Scientist: The target is 6,7-dimethyl-8-ribityllumazine synthase from Caldisericota bacterium, possibly one domain of it.

Target sequence: MREVKGKLDGKGKRIAIVISKFNEFVSKELLSGCIDELKLLGVDDANIETYFVEGSFEIPLALKVVSQRRSVDGMIALGVILRGETSHFDYIAKSVIGDISKISQDTGIPIALGVLTPDDIEQAISRAGGKAGNKGREAARVCINMINLVDSI

Starting binder, the first lead: GYEDWNYLQVWIEIKRLYKKYSYEFRRGNFAQAEVYNDELAKLTRRARVLRDAGLDQDYKDSPAYRQ

Computed backbone of the complex, before any changes:
Amino acid sequence: MREVKGKLDGKGKRIAIVISKFNEFVSKELLSGCIDELKLLGVDDANIETYFVEGSFEIPLALKVVSQRRSVDGMIALGVILRGETSHFDYIAKSVIGDISKISQDTGIPIALGVLTPDDIEQAISRAGGKAGNKGREAARVCINMINLVDSI
Amino acid sequence: GYEDWNYLQVWIEIKRLYKKYSYEFRRGNFAQAEVYNDELAKLTRRARVLRDAGLDQDYKDSPAYRQ
């Protein structure tokens, strides 16, 4: 049996982050944790690009355009979609996440998901730092690990 | 700012300001939304400090939390 695994080594990796500005007081904490973790994993600051979009619905288009116009090894999506802000919450969240997954599959570029779909603002805040951890930091680890796994196949 | 606030005070204000923030942001008044965002960021940091210190239990039993 041959085991092929990723690793948490970001040296030389080029990363693009797409982040939504809606709920910035939460998503900025996701971004802070994400960037901090990328640098701890060895990603050079000069190899990190960050793209700001208004809301989570705009994330898939931005990822697609970045994949077509920039040389990146992996991408990270950051944002917050709160339940109860719209009667269409489940549909919008499913559509955004599904589109992100499809872009990753179609391009072969790993895209790590740091888009929160919490029930309320308290849950959103708790997932962006503190004792509960930071989903942006987790997304950075997933992104780097997947880049290295894909490179090894 | 909010250094002397307890968890209940912080969360009442977060809920109040978030409604204003969300309204202004969705209607495109980004200048005003940014004002509310800056205060929400401060309140969020205070809430995190209190939660990490275990000072959040009384809020979870209050009427304000259940609303």

Colleague: The structures and the binding changes are all computed: a model judges how convincing each interface looks, and nothing has been measured in the lab.

Scientist: Take Arg51→Met in the binder's helix 2 plus Lys60→Tyr in helix 3. If these swaps were the only difference from the current lead, would binding remain the same?

Colleague: Yes, predicted binding stays about the same, so the lead is unchanged. Binder Arg51 lies against the target's Ser126; Met51 rests on Gly130 and Lys131 instead. Residue 60 has no steady target contact either way. Asp52 loses its hydrogen bonds to Lys131, while Asp56 gains a salt bridge to it, so losses and gains may offset.

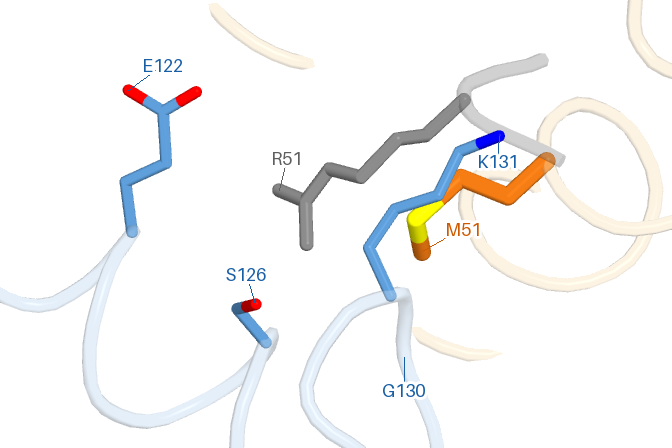
Close-up of Arg51→Met, with the old side chain gray, the new one orange and the target's Glu122, Ser126, Gly130 and Lys131 blue. In every panel, a dashed line is a polar contact in that particular model; some don't hold up in repeat predictions, and the text doesn't count them.

Scientist: Claim: the Tyr21→Ala + Phe30→Trp mutant, changed in helices 1 and 2, and the current lead bind the target about equally. True or false?

Colleague: False; the mutant is predicted to bind far worse, and the lead stays. In the lead, binder Tyr21 packs against the target's Phe22, Asn23 and Phe25, and its side chain hydrogen-bonds to Asn23's backbone. Phe30 only grazes Glu54. The model can't place the mutant reliably, so its new contacts can't be read. Alanine is too small to replace tyrosine's aromatic contacts, which probably contributes.

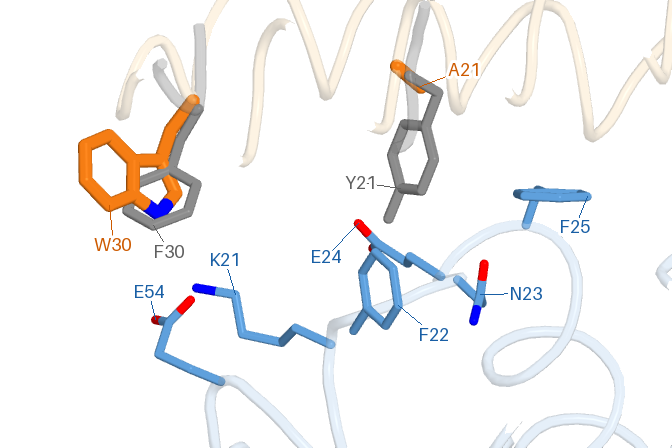
Tyr21→Ala and Phe30→Trp, with the mutant laid onto the earlier design's pose, near the target's Phe22, Asn23, Phe25 and Glu54.

Scientist: Does Ser22→Tyr in helix 1 plus Thr44→Ile in helix 2 compromise recognition of the target?

Colleague: Yes, predicted recognition is plainly worse; the lead stays. Yet both swaps add contacts. Ser22 grazes the target's Phe22, whereas Tyr22 packs on Phe22 and Glu85 and bonds to Glu85's backbone. Ile44 keeps Thr44's contact with Ile125 and adds Phe25. Elsewhere, Arg51 loses Ser126 and Asp52 loses its backbone's hydrogen bond to Lys131. The contacts don't settle which swap does the harm.

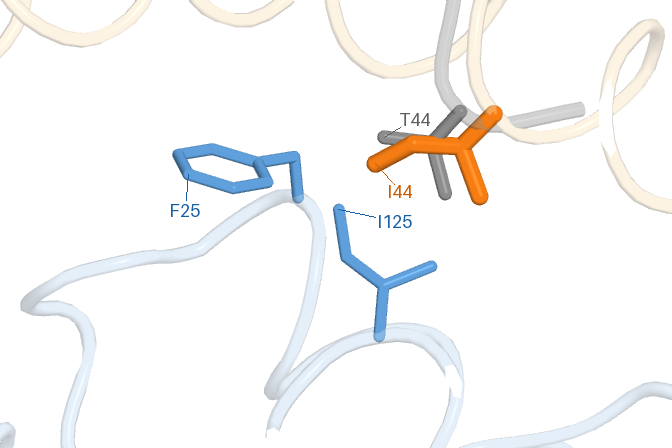
Close-up of Thr44→Ile beside the target's Phe25 and Ile125.

Scientist: If we introduced Phe25→Tyr in helix 1 plus Lys60→Tyr in helix 3, should we expect the binder to improve?

Colleague: No, the predictions show no meaningful change, and the lead stays. Binder Phe25 packs on the target's Lys21 and Phe22. Tyr25 keeps Phe22, gives up Lys21 and hydrogen-bonds to Glu54. Tyr60 gains a hydrogen bond to Glu122. Tyrosine is still aromatic, which may be why position 25 tolerates it.

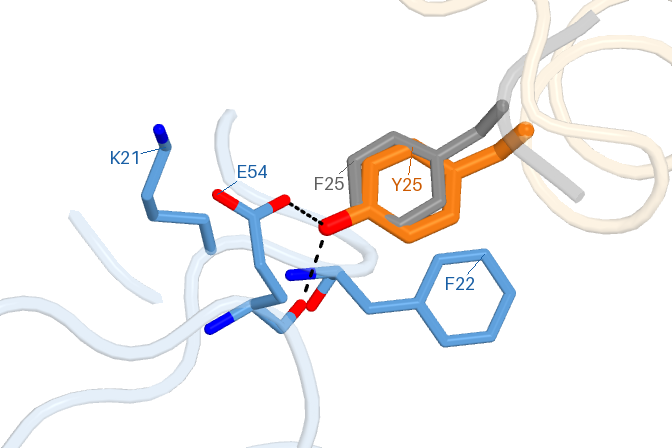
Close-up of Phe25→Tyr beside the target's Lys21, Phe22 and Glu54.

Scientist: Good or bad for binding: Tyr18→Arg in helix 1 plus Asp52→Glu in helix 2?

Colleague: Bad, by a large predicted margin; the lead stays. Binder Tyr18 packs on the target's Asn23, Phe25, Leu82 and Ile121, and hydrogen-bonds to Asn23 and Glu85. Asp52 contacts Gly130 and Lys131. The mutant has no trustworthy pose, so neither replacement's contacts can be judged. A charged arginine probably suits Tyr18's largely nonpolar surroundings poorly, but the swaps aren't separated.

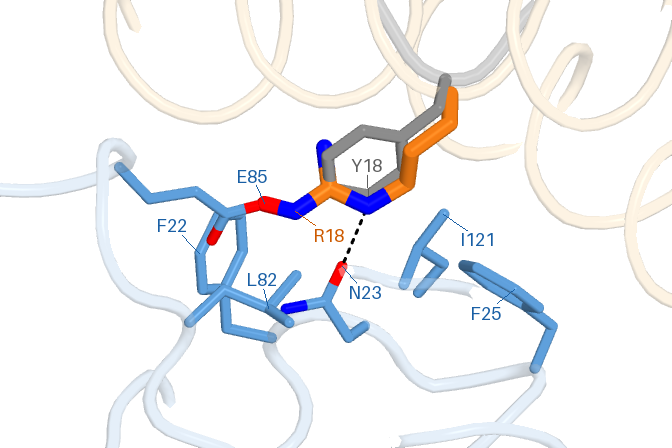
Close-up of Tyr18→Arg with the target's Asn23, Phe25, Leu82, Glu85 and Ile121.

Scientist: Sort Trp11→Met in helix 1 plus Arg51→Met in helix 2 into one of three bins: stronger binder, weaker binder, or no change.

Colleague: Stronger binder, as predicted, so this mutant becomes the current lead. Trp11 packs on the target's Ile121, Glu122 and Ile125; Met11 keeps only Glu122. Nearby, though, Tyr7 now packs on and hydrogen-bonds to Glu122, and Ile14 reaches Ile121. Met51 touches Ile125 as well as Ser126. The smaller Met11 may leave room for those neighbors, but the pair isn't separated.

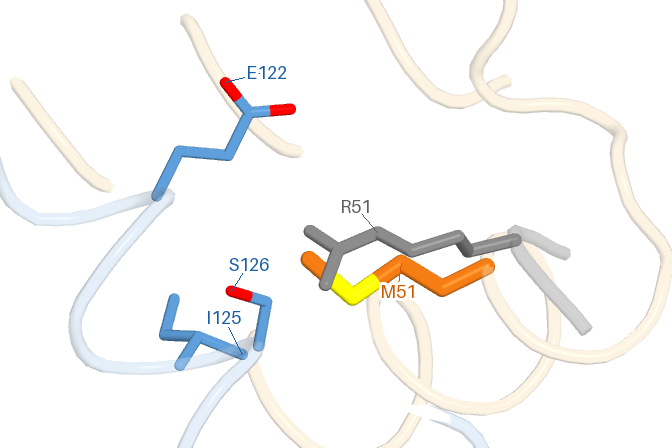
Close-up of Arg51→Met beside the target's Glu122, Ile125 and Ser126.

Scientist: Now Tyr18→Lys plus Tyr21→Trp, both in helix 1. If they were the only difference from the current lead, would binding remain the same?

Colleague: No, it would fall sharply, according to the predictions. The lead with Met11 and Met51 stays. Lys18 keeps the hydrogen bond to the target's Asn23 and gains a salt bridge with Glu85, but loses packing on Asn23 and Leu82. Trp21 still packs on Phe22 and Asn23, yet loses Phe25 and the bond to Asn23's backbone. Extra charge pairing apparently doesn't make up for the lost tyrosine contacts.

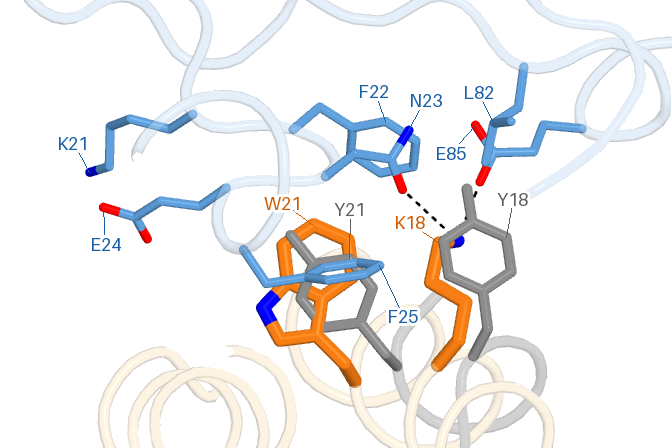
Close-up of Tyr18→Lys and Tyr21→Trp with the target's Phe22, Asn23, Phe25, Leu82 and Glu85.

Scientist: Claim: the Arg26→Ser + Phe30→Leu mutant, changed in helices 1 and 2, and the current lead bind about equally. True or false?

Colleague: True, about equally by prediction; the lead stays. Arg26 only brushes the target's Phe22 here, and Ser26 has no steady contact. Residue 30 grazes Glu54 before and after. With so little contact at stake, a small effect is unsurprising.

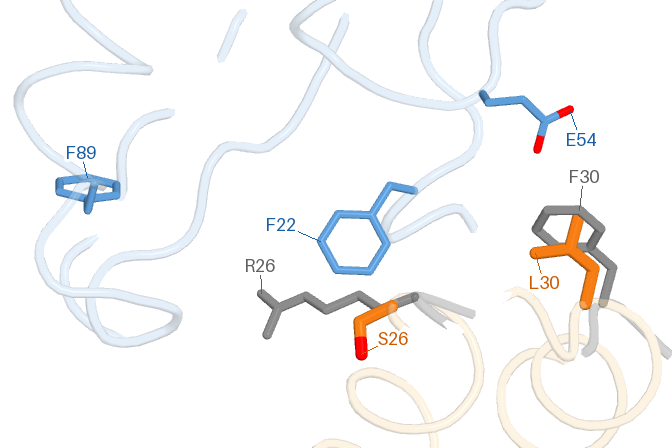
Close-up of Arg26→Ser and Phe30→Leu near the target's Phe22 and Glu54.

Scientist: Does Met11→Glu plus Tyr18→Arg, both in helix 1, compromise recognition of the target?

Colleague: Yes, severely, in the predictions; the lead stays. The binder shifts on the target. Glu11 loses Met11's contact with Glu122, and Arg18 keeps only Leu82 of Tyr18's contacts. Tyr21 also loses Asn23 and Phe25. An acidic side chain near Glu122 could be repelled, though the pair can't be divided.

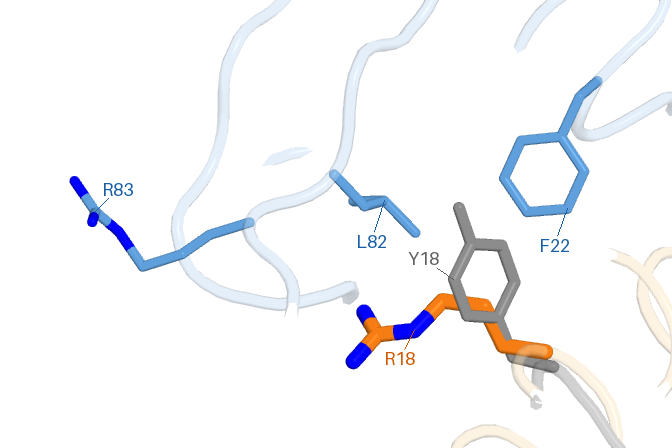
Tyr18→Arg near the target's Phe22, Leu82 and Arg83, with the old binder laid onto the new pose.

Scientist: If we introduced Met51→Gln in helix 2 plus Lys60→Tyr in helix 3, should we expect the binder to improve?

Colleague: No, expect a plain decline, as modelled; the lead stays. Met51 packs on the target's Ile125 and Ser126; Gln51 moves to Gly130. Tyr60 packs on Lys131, and Lys15 gains a salt bridge with Glu122, but Tyr7 loses Glu122 and Ile14 loses Ile121. Polar glutamine is probably a poorer partner for Ile125 than methionine.

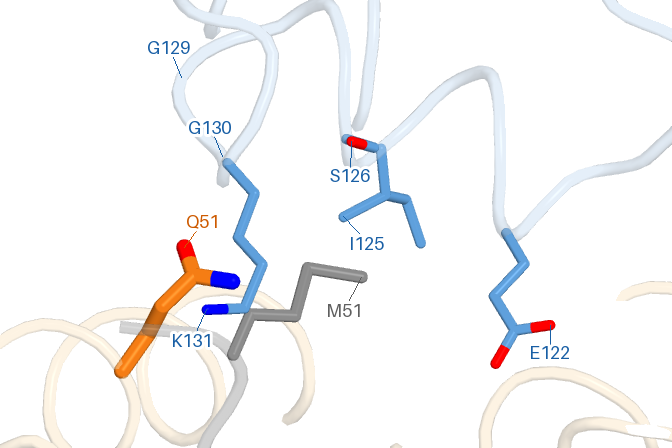
Close-up of Met51→Gln with the target's Ile125, Ser126, Gly129 and Gly130.

Scientist: Good or bad for binding: Phe25→Tyr in helix 1 plus Arg48→Leu in helix 2?

Colleague: Good, by prediction, and this mutant becomes the current lead. Tyr25 keeps the target's Phe22 and bonds to Glu54's backbone, while giving up Lys21. Arg48 has a salt bridge with Glu29 and packs on Gly129; Leu48 loses the salt bridge but packs on Glu29, Ile125 and Gly129. Arg45 now pairs with Glu29. Nonpolar leucine plausibly suits Ile125, though the gain belongs to the pair.

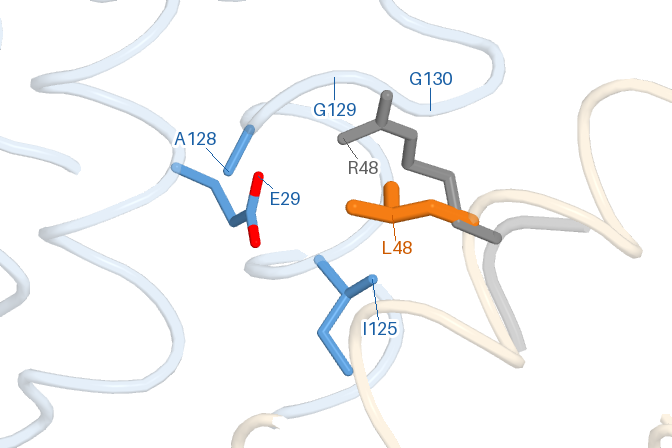
Close-up of Arg48→Leu beside the target's Glu29, Ile125 and Gly129.

Scientist: Sort Ser22→Trp in helix 1 plus Asp56→Glu in helix 3 into a bin: stronger binder, weaker binder, or no change.

Colleague: Weaker binder, and by a lot, in the predictions. The lead, now also carrying Tyr25 and Leu48, stays. Glu56 keeps Asp56's packing and salt bridge with the target's Lys131. Trp22 packs on Phe22, but Tyr21 loses Phe22 and Asn23. The bulky tryptophan may be crowding Tyr21 out, although the swaps aren't tested apart.

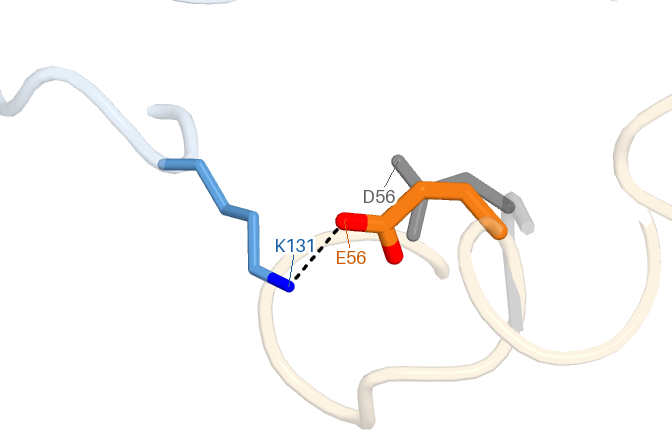
Close-up of Asp56→Glu beside the target's Lys131.

Scientist: With Tyr21→Ser in helix 1 plus Asn37→Phe in helix 2 as the only difference from the current lead, would binding remain the same?

Colleague: No, it would drop sharply, as predicted; the lead stays. Ser21 has no steady contact, so Tyr21's hold on the target's Phe22, Asn23 and Phe25 is gone. Phe37 still packs on Phe25 but loses Asn37's hydrogen bond to that residue's backbone. Serine is probably too small to fill tyrosine's role.

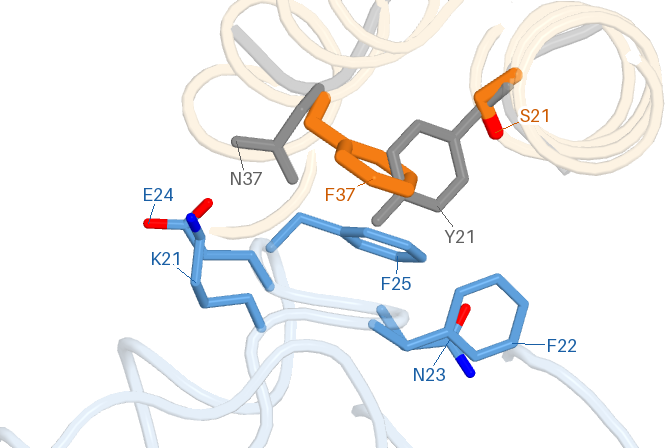
Close-up of Tyr21→Ser and Asn37→Phe with the target's Phe22, Asn23 and Phe25.

Scientist: Claim: the Leu48→Phe + Asp56→Tyr mutant, changed in helices 2 and 3, and the current lead bind about equally. True or false?

Colleague: True, about equally in the predictions; the lead stays. Phe48 keeps the target's Glu29, Ile125 and Gly129 and adds Ala128 and Gly130. Tyr56 still packs on Lys131 but loses Asp56's salt bridge with it. Both residues at 48 are nonpolar, which may explain why the exchange is tolerated.

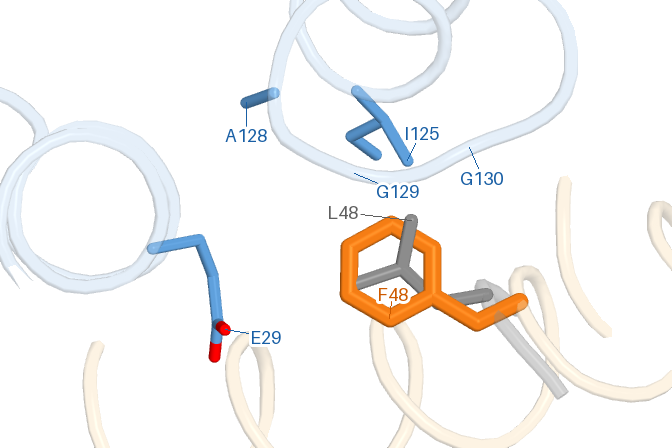
Close-up of Leu48→Phe with the target's Glu29, Ile125, Ala128, Gly129 and Gly130.

Scientist: Does Ala41→Gly in helix 2 plus Lys60→Arg in helix 3 compromise recognition of the target?

Colleague: No, predicted recognition is essentially unaffected; the lead stays. Ala41 packs on the target's Phe25, while Gly41 only skims Phe25 and Lys28. Arg60 preserves Lys60's salt bridge with Glu122, as its matching positive charge would suggest.

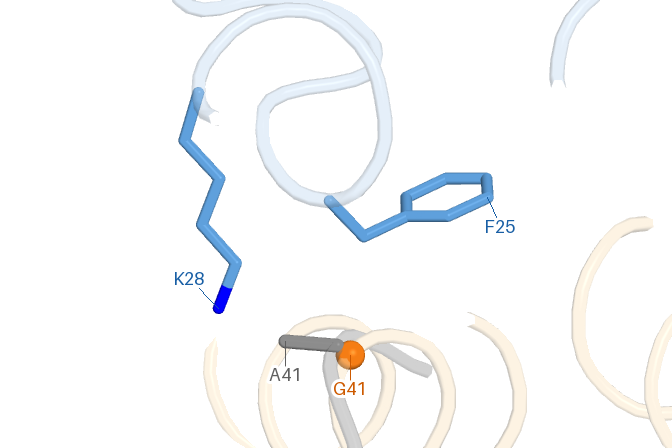
Close-up of Ala41→Gly near the target's Phe25 and Lys28.

Scientist: If we introduced Arg26→Asn in helix 1 plus Met51→Tyr in helix 2, should we expect the binder to improve?

Colleague: No, the predictions point to a plain decline; the lead stays. In this lead, Arg26 packs on the target's Phe22 and Glu85 and bonds to Glu85's backbone; Asn26 only brushes Phe22. Tyr51 keeps Ser126 and adds Gly130 and Lys131, but loses Ile125. The shorter Asn26 probably can't replace arginine's contacts, though Tyr51 may share the blame.

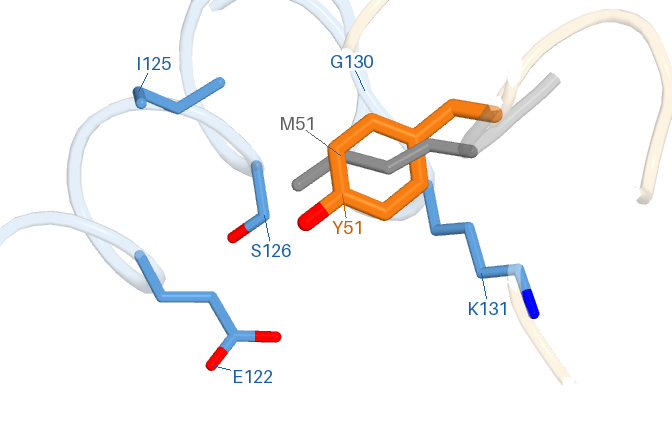
Close-up of Met51→Tyr with the target's Ile125, Ser126, Gly130 and Lys131.

Scientist: Good or bad for binding: Arg45→Lys plus Ala47→Met, both in helix 2?

Colleague: Bad, to a plain degree, by prediction; the lead stays. Lys45 keeps the salt bridge with the target's Glu29 and also packs on it. Met47 packs on Ile125, which Ala47 only grazes. Ala41 loses Phe25 and Asp56 loses its packing on Lys131, but these contacts don't clearly explain the decline.

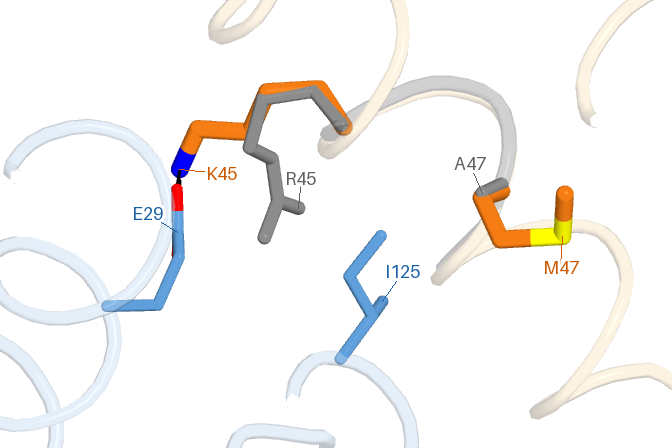
Close-up of Arg45→Lys and Ala47→Met beside the target's Glu29 and Ile125.

Scientist: Sort Tyr21→Glu in helix 1 plus Leu48→Phe in helix 2: stronger binder, weaker binder, or no change?

Colleague: Weaker binder, with a large predicted loss; the lead stays. Glu21 merely grazes the target's Asn23, and Tyr18 loses its contacts there too. Phe48 keeps all of Leu48's contacts and adds Gly130. Since Phe48 is tolerated alongside Tyr56, Glu21 is the likelier problem: it lacks tyrosine's aromatic ring.

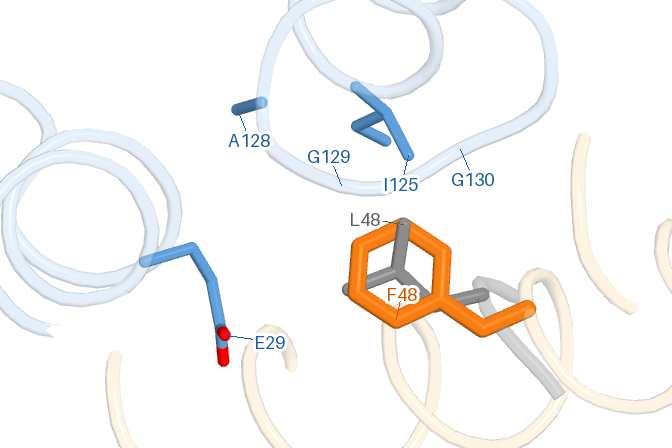
Close-up of Leu48→Phe with the target's Glu29, Ile125, Gly129 and Gly130.

Scientist: Which design stands as the overall best?

Colleague: The lead with Met11, Tyr25, Leu48 and Met51. It is predicted to bind far better than the starting design, with a confident interface.

Final binder: GYEDWNYLQVMIEIKRLYKKYSYEYRRGNFAQAEVYNDELAKLTRRALVLMDAGLDQDYKDSPAYRQ

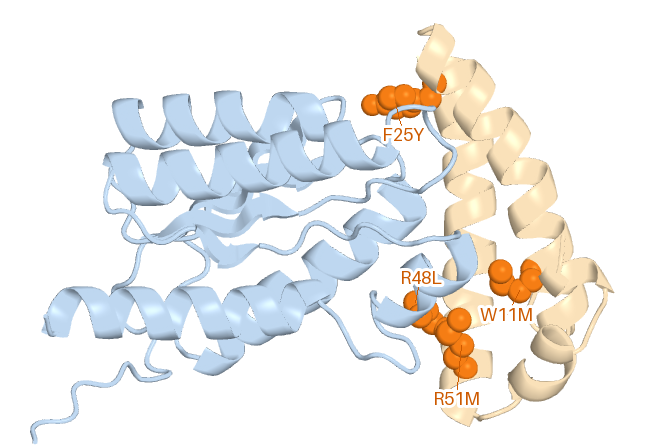
The whole final complex, with the target pale blue, the binder pale orange and the side chains that differ from the start shown as orange spheres.

Scientist: So what does this target want from a binder?

Colleague: Above all, the predictions favor tyrosines at binder positions 18 and 21, against the target's Phe22, Asn23, Phe25 and Leu82. Avoid lysine or arginine at 18. At 21, alanine, serine, glutamate and even tryptophan all appear in mutants with large losses, though always beside another swap.

Around the target's Ile125, favor nonpolar side chains: leucine or phenylalanine at 48, and methionine at 51. Glutamine and tyrosine at 51 both lose Ile125 and come with declines. Methionine at 11 belongs to an improved pair; glutamate there appears only in a failing one.

Position 25 accepts phenylalanine or tyrosine against the target's Phe22. Keep 22 small: tyrosine and tryptophan both accompany losses, despite adding contacts. Arginine at 26 looks worth keeping where it reaches Glu85, and arginine at 45 pairs with Glu29, though charge alone may not be enough there. Positions 56 and 60 look more forgiving.

The broader lesson is to protect the tyrosine contacts first, then add nonpolar packing near Ile125. A new contact or salt bridge elsewhere doesn't reliably make up for losing them.